# An antibody Fv against ribosomal silencing factor RsfS

The starting design is an antibody Fv that sits across strands and neighbouring helices of the Chloroflexota ribosomal silencing factor RsfS, mainly through its heavy-chain loops. All structures, and all gains, losses and ties in binding, are computed estimates rather than measurements.

Target sequence: MILQPPEIARLVTEIASDKQAIDVVVLDVHASCSFADYFVVCSGDSERQLNAIWDSILDALKEQGVLPLHKEGPAGSGWLLADFGAVVVHIFAPAEREYYQLEQLWKDAVPVLRIQ

Starting design: VH: QVQLVQSGAEVKKPGASVKVSCKASGYESSNLNISWVRQAPGQGIEWMGWILFYFEGGNYAQKVQGRVTMTTDRSTSTAYMDLRSLRSDDTAVYYCARRGRGKWKSDDKSESDFVWGQGTTVTVSS VL: DVVMTQSPLSLPVTLGQPASISCRSSQSLLKSNGKTNFNWFQQRPGQSPRRLIYKISYRASGVPDRFSGSGSGTDFTLKISRVEAEDVGFYYCMQQINGLWTFGGGTKVEIK

Modelled complex:
């Protein structure tokens, strides 16, 4: 294992941005969340884009020996989730992101990076 | 078909606690949220909050914040609402509900049905 | 916080005639895309609520076409074009801005 949790979060962020994801945020949640250190939250504007972001992240992390512990979908639901242990990735349709407001559910979460 | 099945009626004394369960059955994804509402006799519907099924993160209505804890058990697909320090005005039918999933913006014609549990009557009396 | 005010609170109706229920929010529910997660629910006597209308104007699955919703911003309306006996019960509007649910106070529909 070579990648540490901050490095995983950064790589995920770069991939999401390359796939034109909207409003990519890394939240430091370790103070409020018992099972993860970081959430990476982003949006796409179509099922196809959600799948593209998803597949690219999974493929890139697999090349680094990082496999998800758990995955949730499908993209048609408007919320894709990949749990890499210390880093959890959330890819939303805009309506679902607005509804859930994940950025605000863990009150002590600290946004440490935001793109767009 | 997705169904929400709740635990049975409860009779409690003031100062006690009640824990209502809500089991999700049928085919569905585990990244859903479960909402809780209540309806006092002859009254409208009051939202209590919701919890994410996978992460247990959620929002509580301010009126019940501090007295309510919502949890989930992913292995049994069951959500729980624990209301403490019961008062007589907590007498109500408690419902769990799961909002339907929206389709993408380009298809505004349909959305999954909004699903309600059958309700759990909680009576708080001395 | 958003307050949802329904009128009328009680609506006696004649079978076969139209009925209209209003819901007003204390603040605009308009989103940048012009659509809002605004719902109407029906609760028949002794039953759990069921959704009639979502996103202001779309009928939920299995809801008769005599039910319609309209509105924008702060003012919303549920219409029943021809009331039937099975329409007796309570009707609630509900909004979900930022995942926070607020219900209207309810409107009781009953046959004269």
């Amino acid at each position: 294992m070579i990648l540490q949790p901050p490095e995983i979060a950064r790589l995920v962020t770069e991939i999401a941005s390359d796939k034109q994801a909207i409003d990519v945020v890394v939240l430091d949640v370790h103070a409020s969340c018992s099972f993860a250190d970081y959430f990476v939250v982003c949006s796409g504007d179509s099922e196809r884009q959600l799948n593209a972001i998803w597949d690219s992240i999974l493929d890139a992390l697999k090349e680094q020996g990082v496999l998800p512990l758990h995955k949730e979908g499908p993209a048609g639901s408007g919320w894709l989730l990949a749990d890499f242990g210390a880093v959890v990735v959330h890819i939303f349709a805009p309506a679902e992101r607005e509804y859930y407001q994940l950025e605000q559910l863990w009150k002590d979460a600290v946004p440490v990076l935001r793109i767009q | 078909q997705v169904q929400l099945v709740q635990s049975g009626a409860e009779v409690k004394k003031p100062g006690a606690s009640v824990k209502v369960s809500c089991k999700a059955s049928g085919y569905e994804s585990s990244n859903l949220n479960i909402s809780w509402v209540r309806q006092a006799p002859g009254q409208g519907i009051e939202w209590m909050g919701w919890i994410l099924f996978y992460f247990e993160g959620g929002n509580y209505a301010q009126k019940v914040q501090g007295r309510v804890t919502m949890t989930t058990d992913r292995s049994t697909s069951t959500a729980y609402m624990d209301l403490r320090s019961l008062r007589s005005d907590d007498t109500a039918v408690y419902y769990c509900a799961r909002r339907g999933r929206g389709k993408w913006k380009s298809d505004d014609k349909s959305e999954s049905d909004f699903v309600w549990g059958q309700g759990t009557t909680v009576t708080v009396s001395s | 916080d958003v307050v949802m005010t329904q009128s009328p609170l009680s609506l006696p109706v004649t079978l076969g005639q139209p009925a209209s229920i209003s819901c007003r929010s204390s603040q605009s529910l308009l989103k940048s895309n012009g659509k809002t997660n605004f719902n109407w629910f029906q609760q028949r006597p002794g039953q759990s609520p069921r959704r009639l209308i979502y996103k202001i104007s779309y009928r939920a699955s299995g809801v008769p076409d005599r039910f319609s919703g309209s509105g924008s911003g702060t003012d919303f309306t549920l219409k029943i074009s021809r009331v039937e006996a099975e329409d007796v019960g309570f009707y609630y509007c509900m909004q979900q801005i930022n995942g926070l649910w607020t219900f209207g106070g309810g409107t009781k529909v009953e046959i004269k």

Numbering runs sequentially along each chain. Binder residues are marked heavy or light, and unmarked residues belong to the target.

Heavy W50, L52, Y54 and F55 of CDR-H2 cover a largely hydrophobic surface that includes target W79, L81, Y100 and L105. In CDR-H3, heavy R99 pairs with E96, and heavy W104 lies against D45, S46, E47 and L50. The light chain meets E98, Y99 and Q101.

## CDR-H2 and the helix around Y99

Round 1 combines heavy L52Y and light N37G. The leucine rests on target W79, Y100 and L105, while the asparagine only grazes Y99. Under these edits, predicted affinity goes down sharply. The variant cannot be placed on the target with confidence. Tyrosine may be too bulky for the leucine's space, or glycine may loosen CDR-L1, but the two effects cannot be separated.

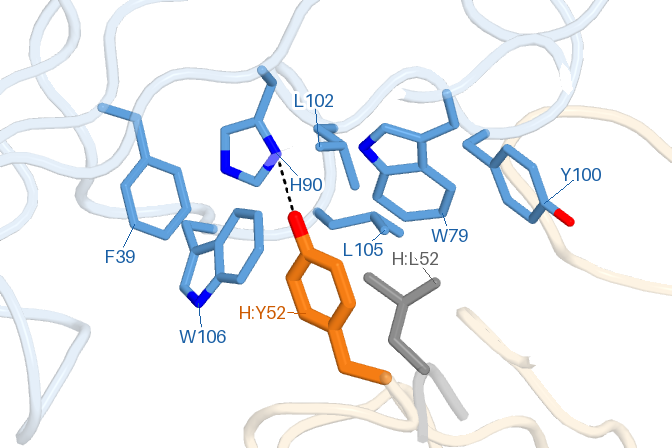
Heavy L52Y near target W79, Y100 and L105, with the old side chain in gray, the new one in orange and target residues in blue. These views use one predicted model apiece and draw its polar contacts as dashes; a bond that most other predictions lack is treated as absent in the text.

Round 2 pairs heavy R99A with light N98A. The arginine forms a salt bridge with target E96 and leans on Y99, and the asparagine lies against Q101. If the binder is given both alanines, it will likely bind much worse. No reliable pose emerges. Removing two polar side chains from the same stretch of target plausibly weakens an anchor, though each edit's share is unknown.

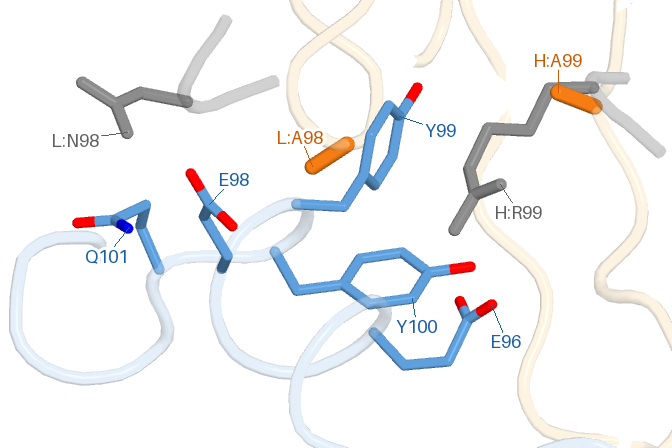
Heavy R99A and light N98A, laid onto the earlier design's pose, near target E96, Y99 and Q101.

Round 3 makes heavy F55Y, where phenylalanine sits among target F35, L81, V88, H90 and W106. Per the model, binding relative to the running best moves downward. The tyrosine exchanges V88 for F39 and hydrogen-bonds to H90, and heavy R74 gains a salt bridge with E72. Burying a hydroxyl in this mostly nonpolar pocket may cost more than the new bonds return. The starting design remains the running best.

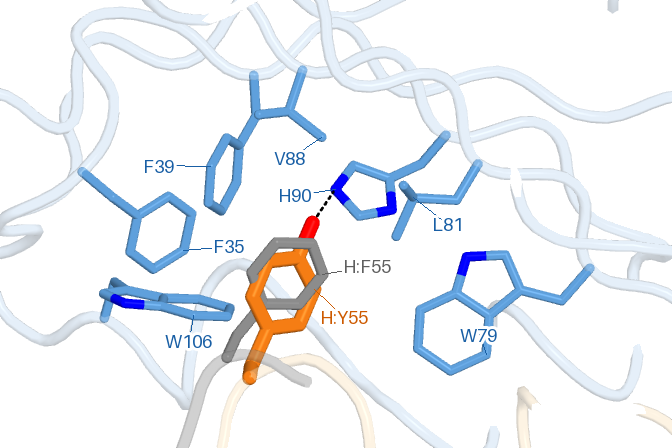
Heavy F55Y among target F35, F39, L81, V88, H90 and W106.

## The rim and the strand bearing D83

Round 4 introduces heavy K103T and light N33A, replacing two residues with no stable hold on the target. Compared with the running best, the pair produces tighter predicted binding. The threonine brushes target G76, the alanine settles against P94, and heavy Y54 adds packing on D83. Shorter side chains may let the rim fit more closely, although neither edit can be credited alone. Both are carried forward.

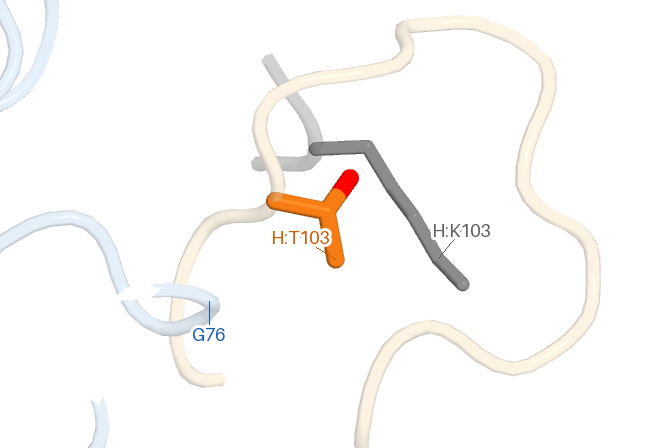
Heavy K103T beside target G76.

Round 5 makes heavy Y54R. The tyrosine lies against target H70 and D83 and hydrogen-bonds to the latter. The variant's predicted affinity comes out far behind the running best. Despite its opposite charge, arginine does not pair with D83 and retains only H70. Heavy F55 also lets go of L81 and H90, and light G99 loses its backbone hydrogen bond to Y99. The ring probably positions both its own hydroxyl and the surrounding loop, so tyrosine stays.

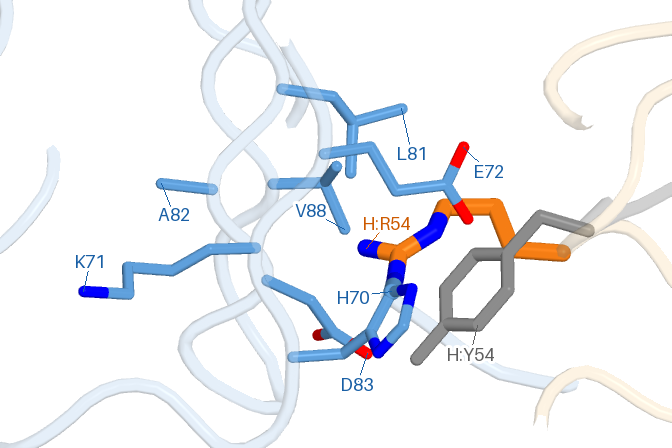
Heavy Y54R near target H70, L81 and D83.

## CDR-H1 and the contact with Q101

Round 6 tests heavy N31K, at an asparagine that scarcely reaches target E72. Were the binder to take on this edit, the expected result would be essentially no change in binding. The lysine lies along E72 and W79 and hydrogen-bonds to S77 and the backbones of G73 and W79. Heavy S29, heavy S30 and light A33 also gain contacts, but heavy Y54 stops packing against H70 and D83. The gains and losses may cancel, and the edit is not kept.

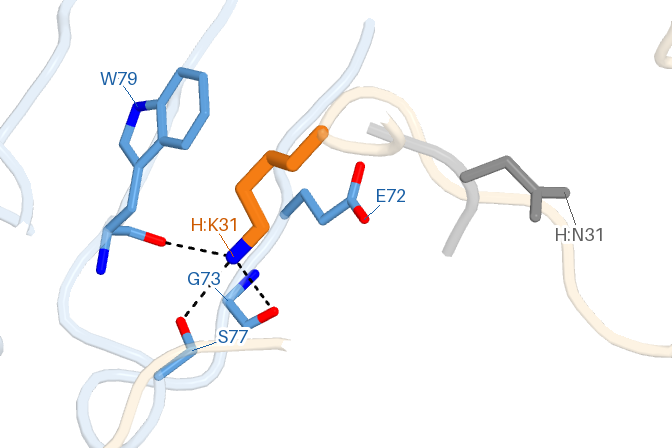
Heavy N31K, with the old binder laid onto the new pose, near target E72, G73, S77 and W79.

Round 7 makes heavy N33S, where asparagine rests against target Y100. Under this edit, computed affinity goes up. Serine replaces that packing with a hydrogen bond to Y100, suggesting that a shorter polar side chain fits better beside the tyrosine. The variant becomes the running best.

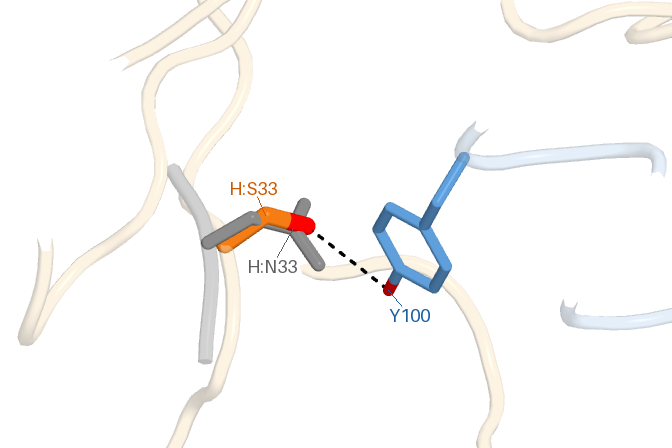
Heavy N33S beside target Y100.

Round 8 combines heavy S30I and light N98S. In the running best, the serine hydrogen-bonds to target E72, and the asparagine both touches and hydrogen-bonds to Q101. Given these edits, the binder will likely bind no differently. The isoleucine lies against E72 and bonds to it through the backbone, light S98 preserves the hydrogen bond to Q101, and light A33 adds a backbone bond to E98. Retaining both polar links may explain the tie. Neither edit is carried forward.

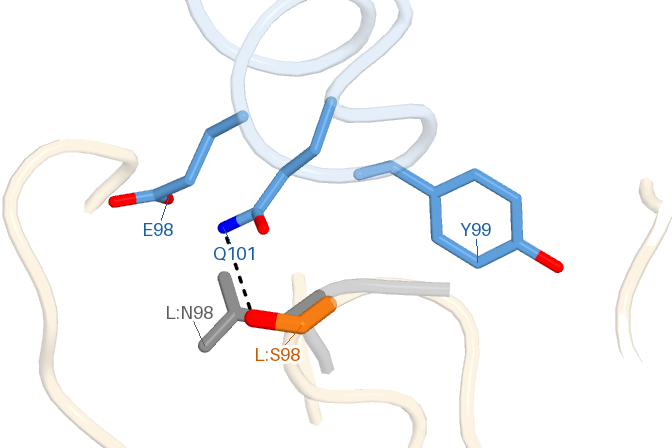
Light N98S near target E98, Y99 and Q101.

## The L81 pocket and the edge at E98

Round 9 makes heavy F55M. The phenylalanine at this stage contacts target F35, L81 and V88. Per the model, binding moves neither up nor down. Methionine leaves V88, keeps F35 and L81, and reaches W79, H90, L102 and W106. Alongside the tyrosine result, this suggests that the pocket depends more on nonpolar character than on an aromatic ring. Phenylalanine is retained.

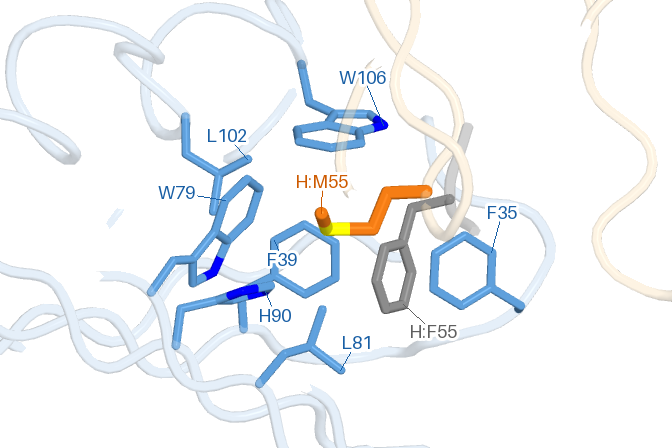
Heavy F55M among target F35, W79, L81, H90, L102 and W106.

Round 10 makes light S32R, at a serine in marginal contact with target E98. Compared with the running best, the edit produces equivalent predicted binding. Arginine engages E98 just as loosely, while heavy F55 picks up F39. A nearby opposite charge seems to offer little when no salt bridge forms, and the serine stays.

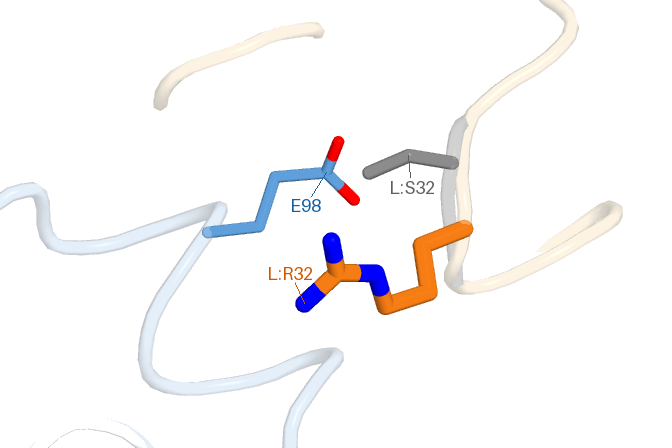
Light S32R near target E98.

## CDR-H1 against E72 and W79

Round 11 makes heavy L32R. The leucine lies against target E72 and W79. The variant's modelled affinity comes out ahead of the running best. Arginine keeps the packing on W79, forms a salt bridge with E72, and hydrogen-bonds to S77 and the backbones of G73 and W79. Its aliphatic stem probably does the leucine's job while its charged tip satisfies the polar groups. Heavy K31 reached the same partners without benefit, but it lacked the salt bridge and came with poorer packing by heavy Y54. Heavy L32R is carried forward.

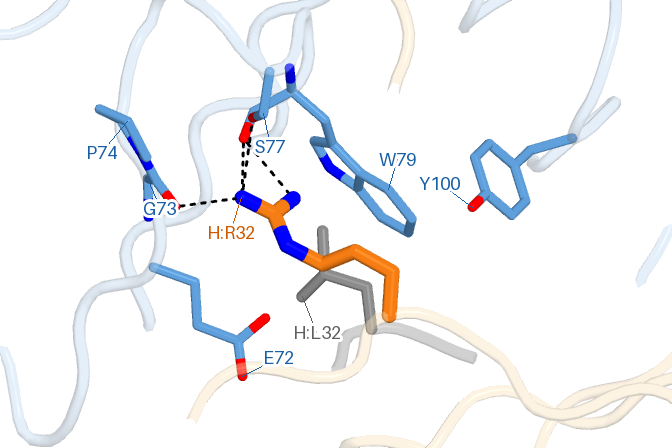
Heavy L32R near target E72, G73, S77 and W79.

Round 12 makes heavy S30T, where serine now only skims target E72. Were the binder to take on this edit, the predicted result would be no real change in binding. Threonine makes no lasting contact, though heavy L52 gains packing on L105. The position appears peripheral, and the edit is not kept.

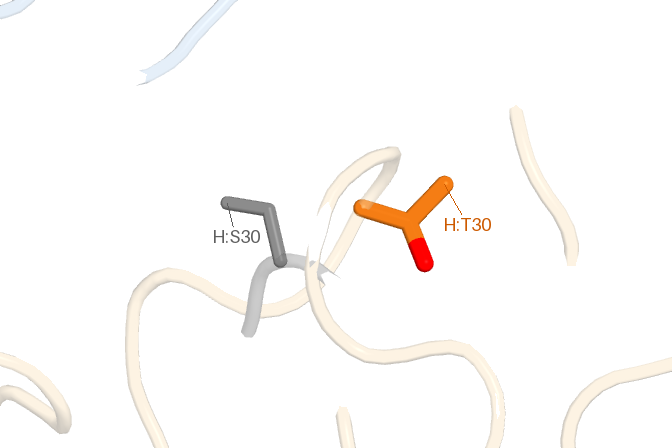
Heavy S30T, with the old binder laid onto the new pose and no target residue close enough to be drawn.

## The CDR3 loops around Y99

Round 13 makes heavy R99Y, replacing the arginine that pairs with target E96 and rests on Y99. Under this edit, predicted affinity goes down. Tyrosine keeps the Y99 contact but cannot form the salt bridge. Heavy W50 also loses Y99, while heavy W104 gains a backbone hydrogen bond with G76. The missing charge pair is the likely cause, consistent with the loss in round 2. Arginine stays.

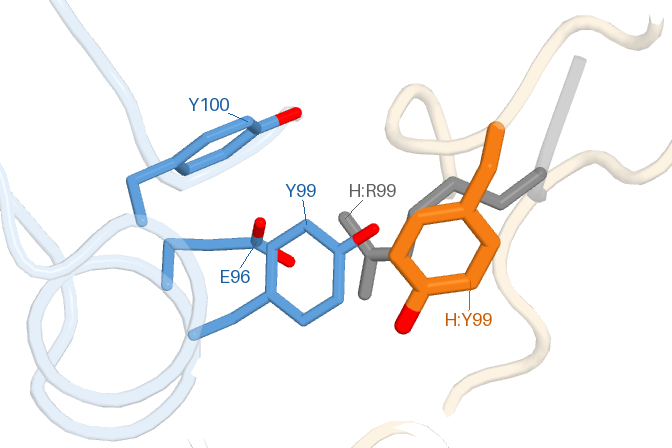
Heavy R99Y near target E96, Y99 and Y100.

Round 14 combines heavy S30T with light W101Y. The serine lightly touches target E72, and the tryptophan hydrogen-bonds to Y99. If the binder is given both edits, it will likely bind far worse. The tyrosine preserves the hydrogen bond, the threonine lies against E72, and heavy L52, T103 and W104 add contacts, but heavy W50 loses Y99. Since heavy S30T alone is neutral, light W101Y is the probable cause. The contacts do not fully explain so large a drop, though the indole may brace the groups around Y99. Neither edit is kept.

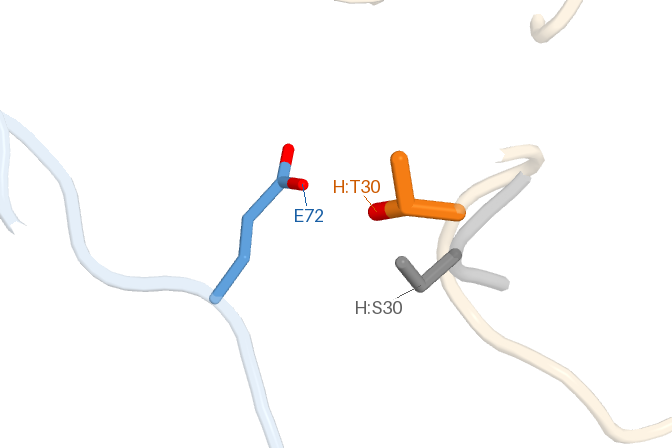
Heavy S30T beside target E72.

## The resulting interface

The best design overall comes from round 11 and carries heavy L32R, N33S and K103T with light N33A. Its interface is modelled with confidence, and its predicted binding is far better than that of the start.

Final design: VH: QVQLVQSGAEVKKPGASVKVSCKASGYESSNRSISWVRQAPGQGIEWMGWILFYFEGGNYAQKVQGRVTMTTDRSTSTAYMDLRSLRSDDTAVYYCARRGRGTWKSDDKSESDFVWGQGTTVTVSS VL: DVVMTQSPLSLPVTLGQPASISCRSSQSLLKSAGKTNFNWFQQRPGQSPRRLIYKISYRASGVPDRFSGSGSGTDFTLKISRVEAEDVGFYYCMQQINGLWTFGGGTKVEIK

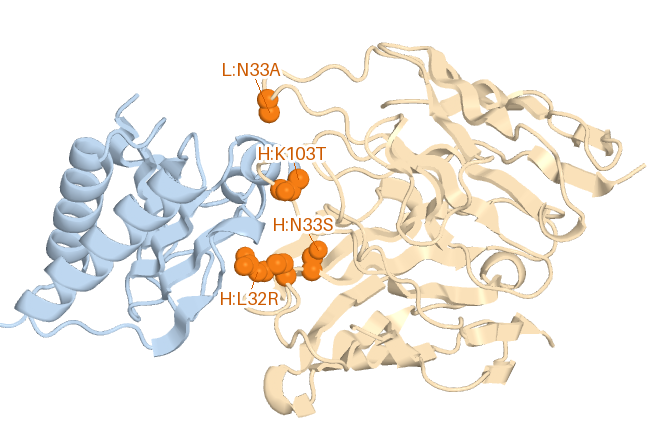
The whole final complex, with the target in pale blue, the binder in pale orange and the side chains that differ from the start as orange spheres.

The predictions favor a nonpolar core in CDR-H2: phenylalanine or methionine at heavy 55 for the pocket around target F35 and L81, and tyrosine at heavy 54 for H70 and D83. They also favor arginines that form salt bridges, at heavy 32 for E72 and heavy 99 for E96. Target Y99 appears best served by tryptophan at light 101, together with heavy W50 and the backbone of light G99. Heavy L52 on W79 and Y100, and heavy W104 on the patch around L50, also carry the modelled interface, although neither is tested alone.

Small side chains are favored at heavy 33 and, as a pair, at heavy 103 and light 33, while heavy 30 and light 32 appear tolerant. The predictions argue against a hydroxyl in the heavy 55 pocket, arginine at heavy 54, loss of the charge at heavy 99 and a smaller ring at light 101. They give no reward for extra contacts or positive charge alone, favoring side chains that fit their partners while leaving the core in place.